Client: My target is the carrier domain of nonribosomal peptide synthetase astA from Aspergillus oryzae: TPVEIIIHDACVEALGVSSDKVGMLDSFPDLGGDSLAARRMVSICRTKGLELAVADILAHSSLTSLAEKCSAGG

My starting minibinder is: SPVVLSSEELILVLDDAIDLAQALAKAPNASHEFFVRQFASAIMDQFPESDARAIRRALERGDFRELADILERLRRRQ

Co-folded model of the target and the binder:
Amino acid sequence: TPVEIIIHDACVEALGVSSDKVGMLDSFPDLGGDSLAARRMVSICRTKGLELAVADILAHSSLTSLAEKCSAGG
Amino acid sequence: SPVVLSSEELILVLDDAIDLAQALAKAPNASHEFFVRQFASAIMDQFPESDARAIRRALERGDFRELADILERLRRRQ
Repeated sequence: TPVEIIIHDACVEALGVSSDKVGMLDSFPDLGGDSLAARRMVSICRTKGLELAVADILAHSSLTSLAEKCSAGG
Repeated sequence: SPVVLSSEELILVLDDAIDLAQALAKAPNASHEFFVRQFASAIMDQFPESDARAIRRALERGDFRELADILERLRRRQ
């Protein structure tokens, strides 16, 4: 979905890893994301029209779950 | 590249850290604690030594109400 693409791409950019290293069933912390990377991911998502907070990233066990939250809220 | 936060990034990170610290003052949350400790540690050296020391002491005590108060004061000075 468009939201999943935004979240995946933002996660890749925030972590600075190859896109094939980021699975939608992974959690942000499991991918090695720290707090500053989470802030960067939020900022990147905002530039693409997707609003979320760092707390949202922490609340979800997978990028899929996060994308579902963002779709429902948006 | 080394992480030196711009003024704009610093404000955003302060707001993130305040939000998480305020939530921690009301109820324990390991994930929030992990992130707020990272945020606070990342930014403390961008403030004068006395402010950095206050942040460090609040973190050492696990006093997130005190941490939120300190960060709010610093935020108002931005």

How does it sit?

Consultant: The structures and binding effects here are all computed, not measured. Two binder helices meet the target. On helix 1, L12 rests against target R39, D16 forms a salt bridge with that arginine, and L20 meets target A55. On helix 2, H32, F35, Q38 and F39 cover a patch including target S35, V54 and L58. Each trial modifies the best design so far, the parent sequence.

Client: Binder F39 touches target S35, L36, R39 and V54. What is your verdict on F39→L: a help, a hindrance, or neither?

Consultant: A large predicted hindrance. No reliable bound arrangement emerges. Leucine is still hydrophobic, but probably cannot fill the space as the flat ring does.

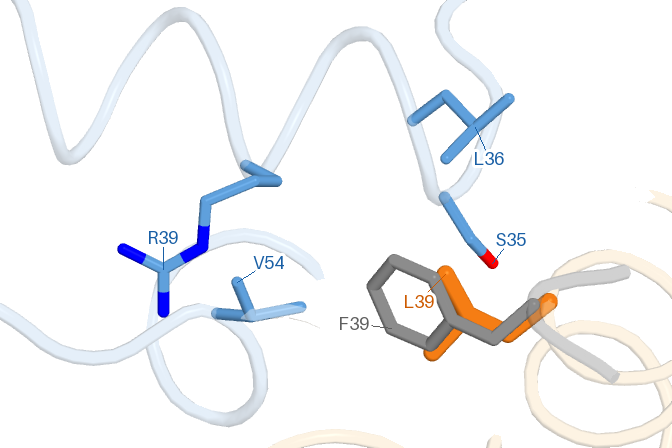
F39→L beside target S35, L36, R39 and V54, with the old side chain gray, the new one orange and target residues blue. Here and below, any dashes link polar atoms that lie close in one sampled model; a bond that most other predictions lack is treated as absent in the text.

Client: Binder F35 touches target D34, S35, A38, V54 and L58. I'm curious whether F35→L with F39→L holds the target more firmly.

Consultant: No, far less firmly, by prediction. The binder's placement is uncertain. F39→L is damaging alone, so this says little about F35→L.

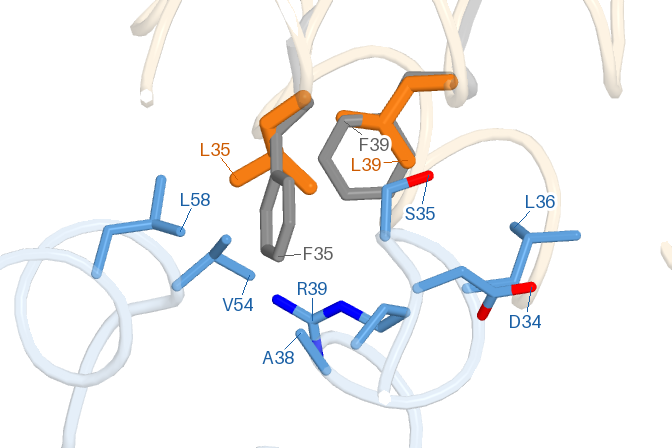
F35→L and F39→L, overlaid on the parent pose near target S35, V54 and L58.

Client: Binder E9 has no steady contact, and S31 grazes target L58. Up, down, or flat: binding after E9→G and S31→V?

Consultant: Sharply down in the prediction, with no settled pose. The old contacts don't explain it, though glycine may destabilize helix 1.

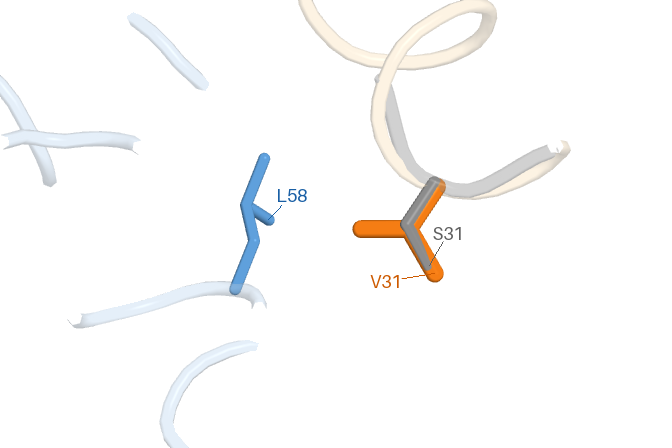
S31→V, overlaid on the parent pose beside target L58.

Client: F35→V alone replaces the ring lying between target S35 and L58. Is it affinity-enhancing, affinity-reducing, or neutral?

Consultant: Affinity-reducing, as modelled, and the docking is uncertain. Short, branched valine probably cannot span that patch.

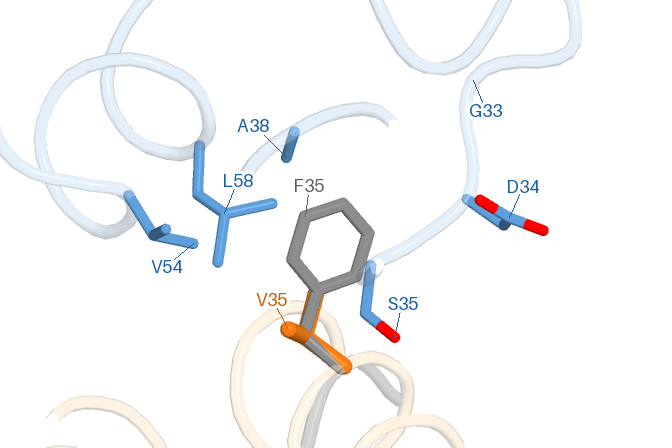
F35→V, overlaid on the parent pose near target S35, A38 and L58.

Client: Binder H32 leans on target L58. Would you expect H32→F to loosen the hold?

Consultant: No, I expect it to tighten greatly. F32 contacts target A55 as well as L58, while binder F35 gains target P29, G33 and a backbone hydrogen bond to target S35. A nonpolar ring likely suits alanine and leucine better than polar histidine does. F32 enters the parent sequence.

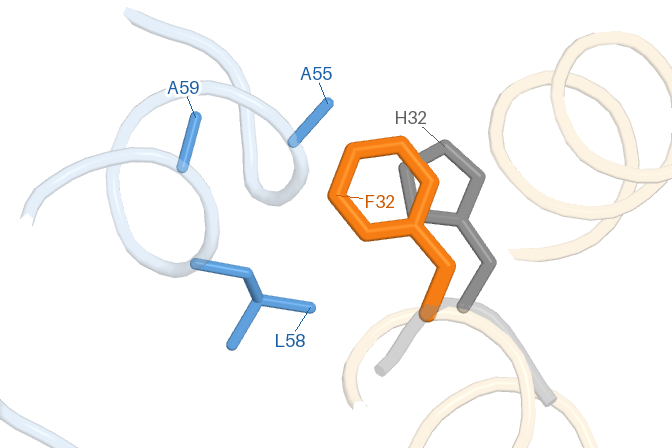
H32→F beside target A55, L58 and A59.

Client: Binder L12 touches target R39, and F32 covers target A55 and L58. Hypothetically, would L12→V with F32→L make binding worse or better?

Consultant: Much worse, as computed, with no dependable pose. Both side chains shrink, so lost packing at either could be responsible.

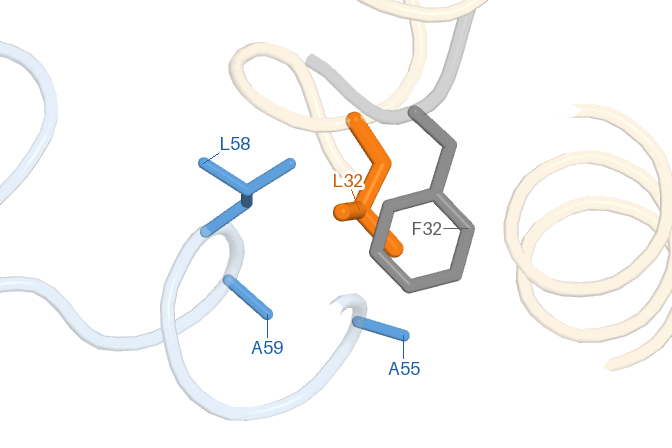
F32→L beside target A55, L58 and A59.

Client: F32→P and F39→W replace the rings on target L58 and V54, respectively. A help, a hindrance, or neither?

Consultant: A major predicted hindrance, leaving the placement unresolved. Proline may disrupt helix 2 and tryptophan may crowd the interface, but their effects aren't separated.

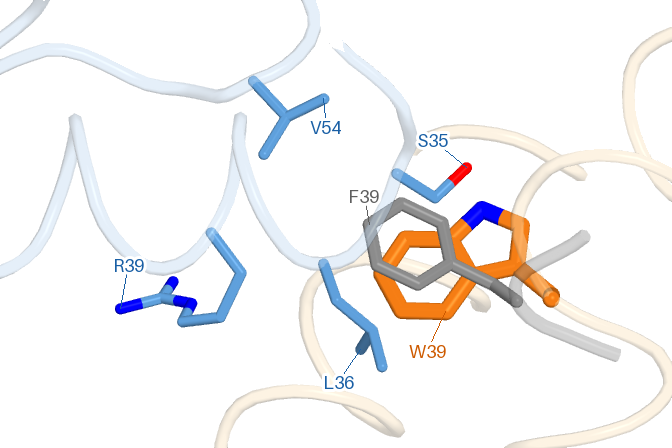
F39→W, overlaid on the parent pose among target S35, L36, R39 and V54.

Client: Binder F35 now stretches from target P29 to L58, and F39 still covers target L36, R39 and V54. Does F35→Y with F39→G bind more firmly?

Consultant: No, far less firmly, in the model. Y35 keeps the ring's contacts and adds a hydrogen bond to the target G33 backbone, but G39 offers only a backbone hydrogen bond to target S35. Losing that side chain plausibly outweighs any gain.

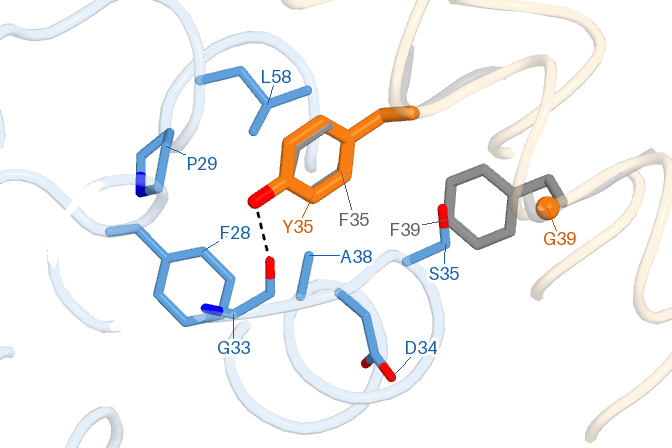
F35→Y and F39→G near target P29, G33, S35 and L58.

Client: Binder D16 pairs with target R39 and touches target V54, while F35 covers target P29 and L58. Up, down, or flat after D16→W and F35→R?

Consultant: Predicted binding goes far down, without a credible pose. Removing a salt bridge and putting charge in a packed position could each contribute.

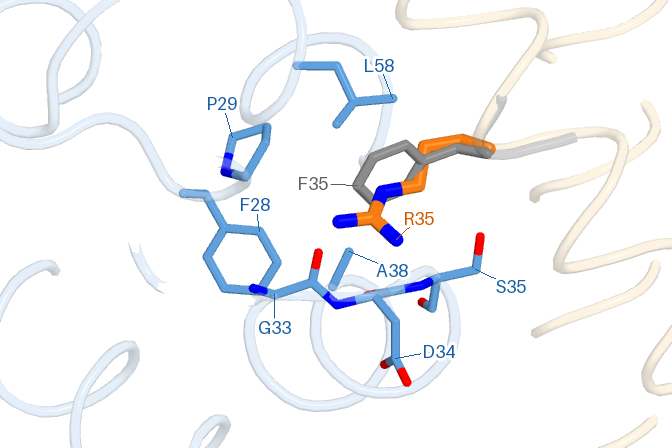
F35→R, overlaid on the parent pose near target F28, P29 and L58.

Client: Binder S31 only brushes target L58, and F34 has no lasting contact. How would you classify S31→N with F34→R?

Consultant: Affinity-enhancing, by prediction. N31 settles against target P29, and R34 skims target P29 and G33, although binder F35 and Q38 shed some contacts. Better coverage of this edge may help, but neither swap earns the credit alone. Both join the parent sequence.

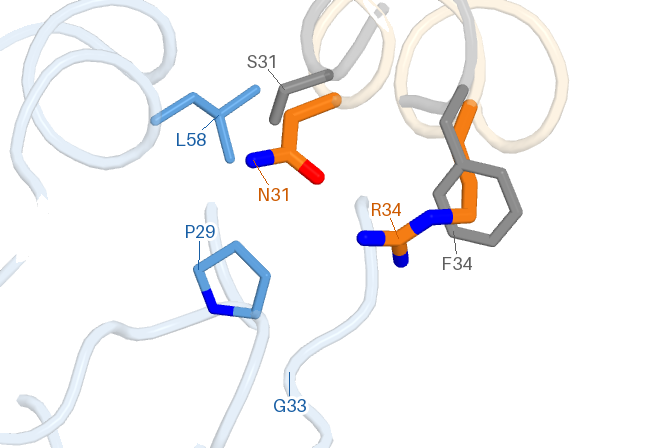
S31→N and F34→R near target P29, G33 and L58.

Client: Binder L12 and D16 both engage target R39. Would you expect L12→E with D16→R to loosen the hold?

Consultant: Yes, the modelled hold loosens greatly, and no clear pose remains. R16 likely repels target R39, and E12 apparently cannot compensate.

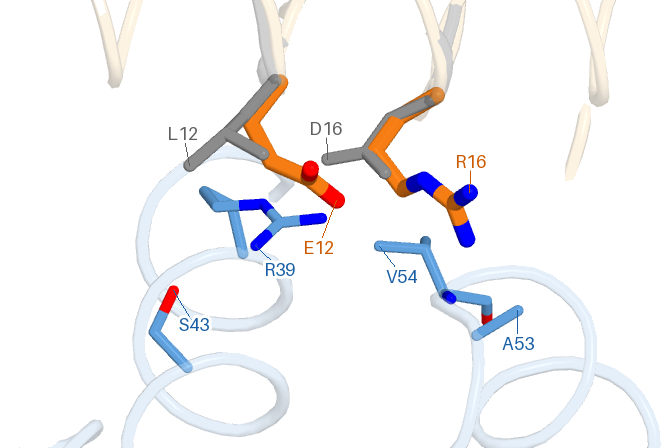
L12→E and D16→R, overlaid on the parent pose near target R39 and V54.

Client: Binder D19 grazes target A53 and A55, while Q38 touches target D34 and hydrogen-bonds to the target S35 backbone. Would D19→L with Q38→N be worse or better?

Consultant: Far worse for predicted binding, with uncertain docking. Shorter asparagine might miss that backbone, though L19 could also be responsible.

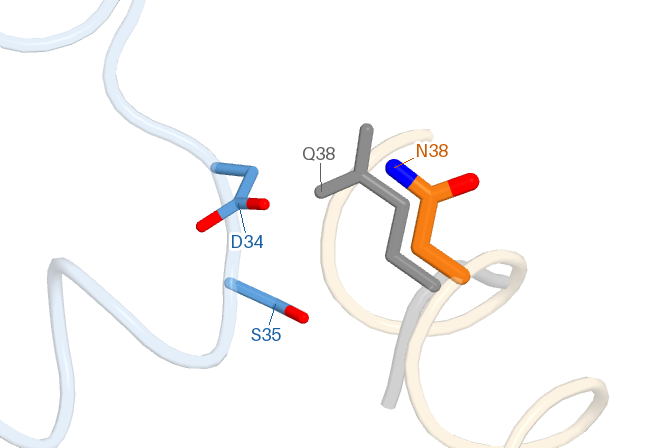
Q38→N, overlaid on the parent pose beside target D34 and S35.

Client: Binder F32 lies on target A55 and L58, and A42, further along helix 2, scarcely reaches target L36. Your verdict on F32→Y with A42→I?

Consultant: A help, as predicted. Y32 keeps the packing and hydrogen-bonds to the target A55 backbone. I42 rests against target L36, which binder F39 gives up. The added bond or the larger hydrophobic side chain could explain the gain. The parent sequence takes both swaps.

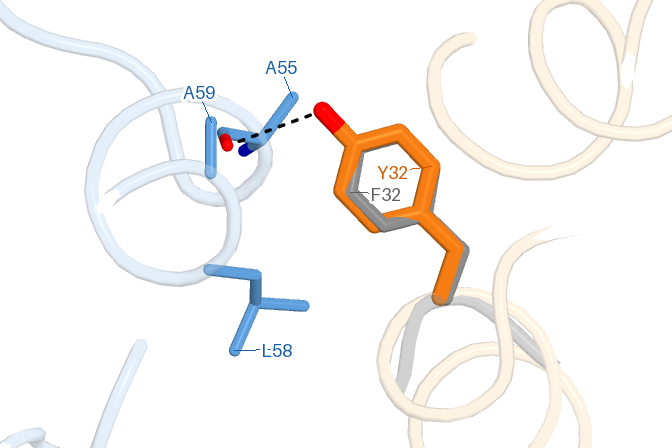
F32→Y beside target A55, L58 and A59.

Client: Binder F35 now contacts target F28, P29, G33, D34, S35, A38 and L58. I'm curious whether F35→W binds more firmly.

Consultant: No, much less firmly, as computed. W35 reaches target V54 but loses target P29 and G33. Binder N31 also leaves that proline, and Y32 loses its hydrogen bond. The larger ring seems to shift its neighbors, and new contacts elsewhere don't compensate.

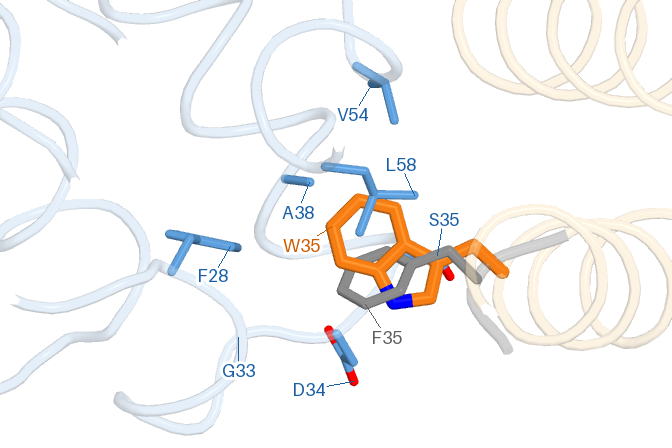
F35→W among target F28, S35, A38, V54 and L58.

Client: Binder Q38 meets target D34 and S35, and F39 meets target S35, R39 and V54. Up, down, or flat after Q38→F and F39→Y?

Consultant: Steeply down, by prediction, with no trustworthy placement. Phenylalanine cannot make glutamine's side-chain hydrogen bond, and tyrosine's hydroxyl may fit poorly. Either could matter.

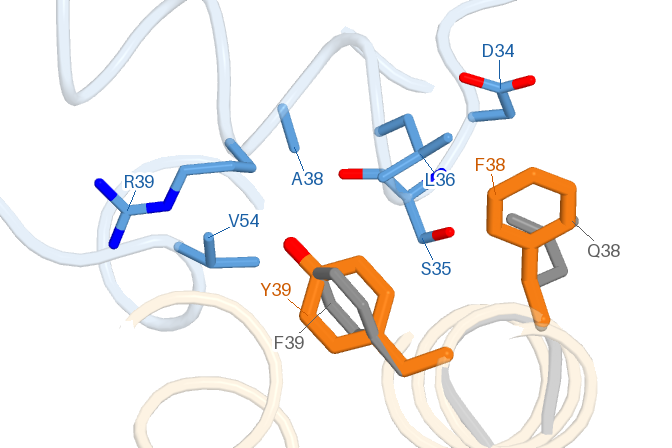
Q38→F and F39→Y, overlaid on the parent pose near target D34, S35 and R39.

Client: Binder N31 sits against target P29. Is N31→I affinity-enhancing, affinity-reducing, or neutral?

Consultant: Neutral, in the model. I31 contacts target L58 instead, and binder F35 and Q38 gain hydrogen bonds to target S35. It looks like an even trade, and the parent sequence keeps N31.

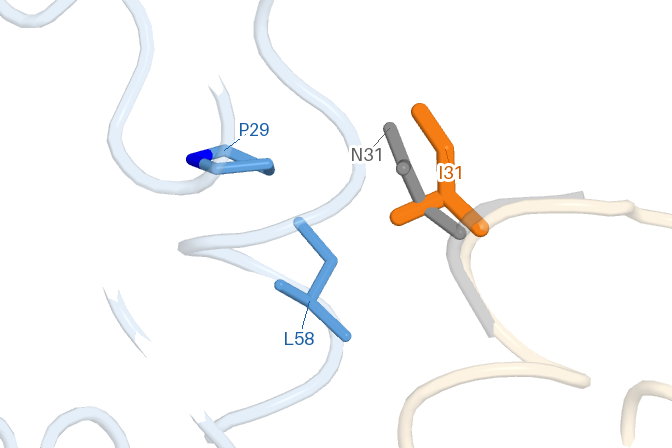
N31→I near target P29 and L58.

Client: Binder L20 touches target A55 and L58. Would you expect L20→F to loosen the hold?

Consultant: Yes, the predicted hold loosens. F20 adds target V54, but binder Y32 loses both its packing and its hydrogen bond with target A55. The bulkier ring probably displaces a useful neighbor.

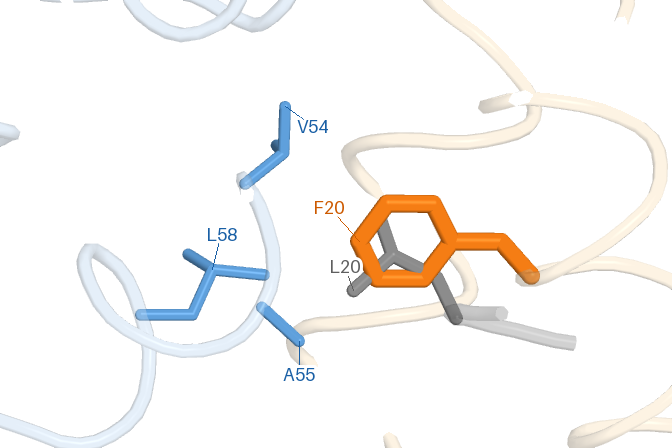
L20→F beside target V54, A55 and L58.

Client: Binder V4, in a loop, has no steady contact, while Y32 covers target L58 and hydrogen-bonds to target A55. Would V4→I with Y32→F be worse or better?

Consultant: Neither, as computed. I4 makes no regular contact, and F32 keeps the packing without the bond. The hydroxyl therefore seems dispensable, which indirectly points to I42 for the earlier gain. The parent sequence stands.

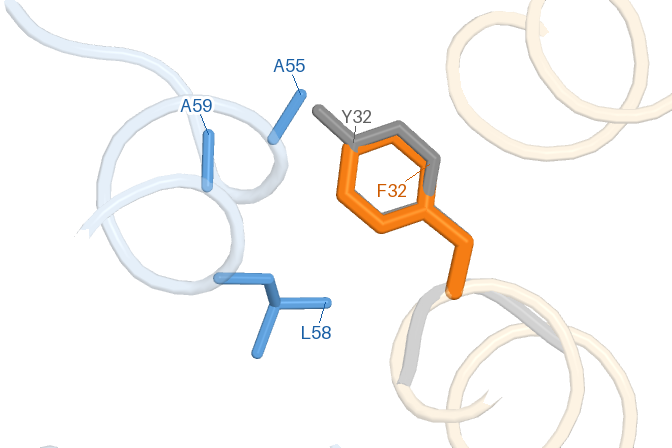
Y32→F beside target A55, L58 and A59.

Client: Binder R34 brushes target P29 and G33, and Q38 engages target D34 and S35. Your verdict on R34→N with Q38→D: help or hindrance?

Consultant: Neither, really, in the prediction. N34 has no steady contact. D38 hydrogen-bonds to both the backbone and side chain of target S35, perhaps offsetting repulsion from nearby target D34. Neither swap is kept.

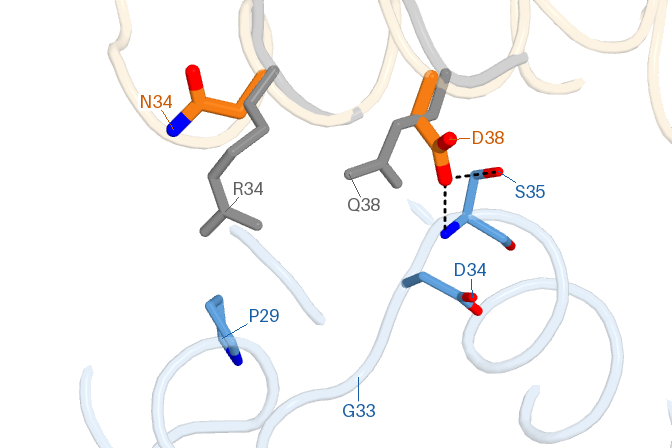
R34→N and Q38→D near target P29, G33, D34 and S35.

Client: Which design ranks highest overall?

Consultant: The one carrying S31→N, H32→Y, F34→R and A42→I. It has a confidently modelled interface and is predicted to bind far better than the start: SPVVLSSEELILVLDDAIDLAQALAKAPNANYERFVRQFASIIMDQFPESDARAIRRALERGDFRELADILERLRRRQ

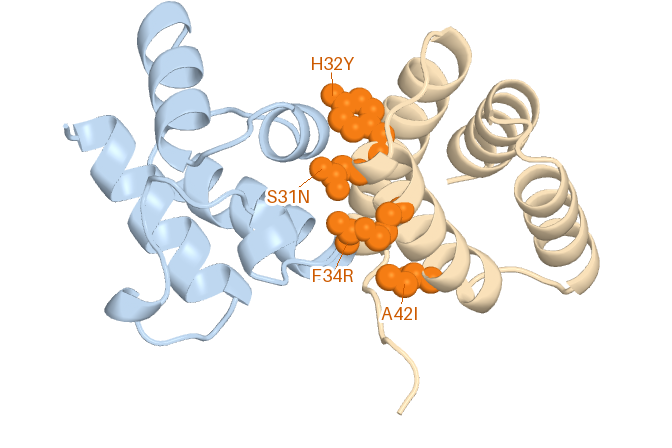
The final complex, with the target pale blue, the binder pale orange and side chains that differ from the start as orange spheres.

Client: What does this target want from a binder?

Consultant: The predictions favor phenylalanines at binder positions 35 and 39, flanking target S35, and phenylalanine or tyrosine at 32, over target A55 and L58. Around those rings, they favor leucine at 20, probably isoleucine at 42 against target L36, and keeping L12 and the acidic D16 on target R39. Binder position 38 appears to need a hydrogen bond to target S35, which glutamine or aspartate supplies. Edge positions 31 and 34 are more forgiving.

Fit seems to matter more than bulk, so the predictions argue against valine or tryptophan at binder position 35, leucine at 39 and phenylalanine at 20. Less certainly, because those swaps come paired with others, they discourage positive charge at 16 or 35, and glycine or proline within the helices.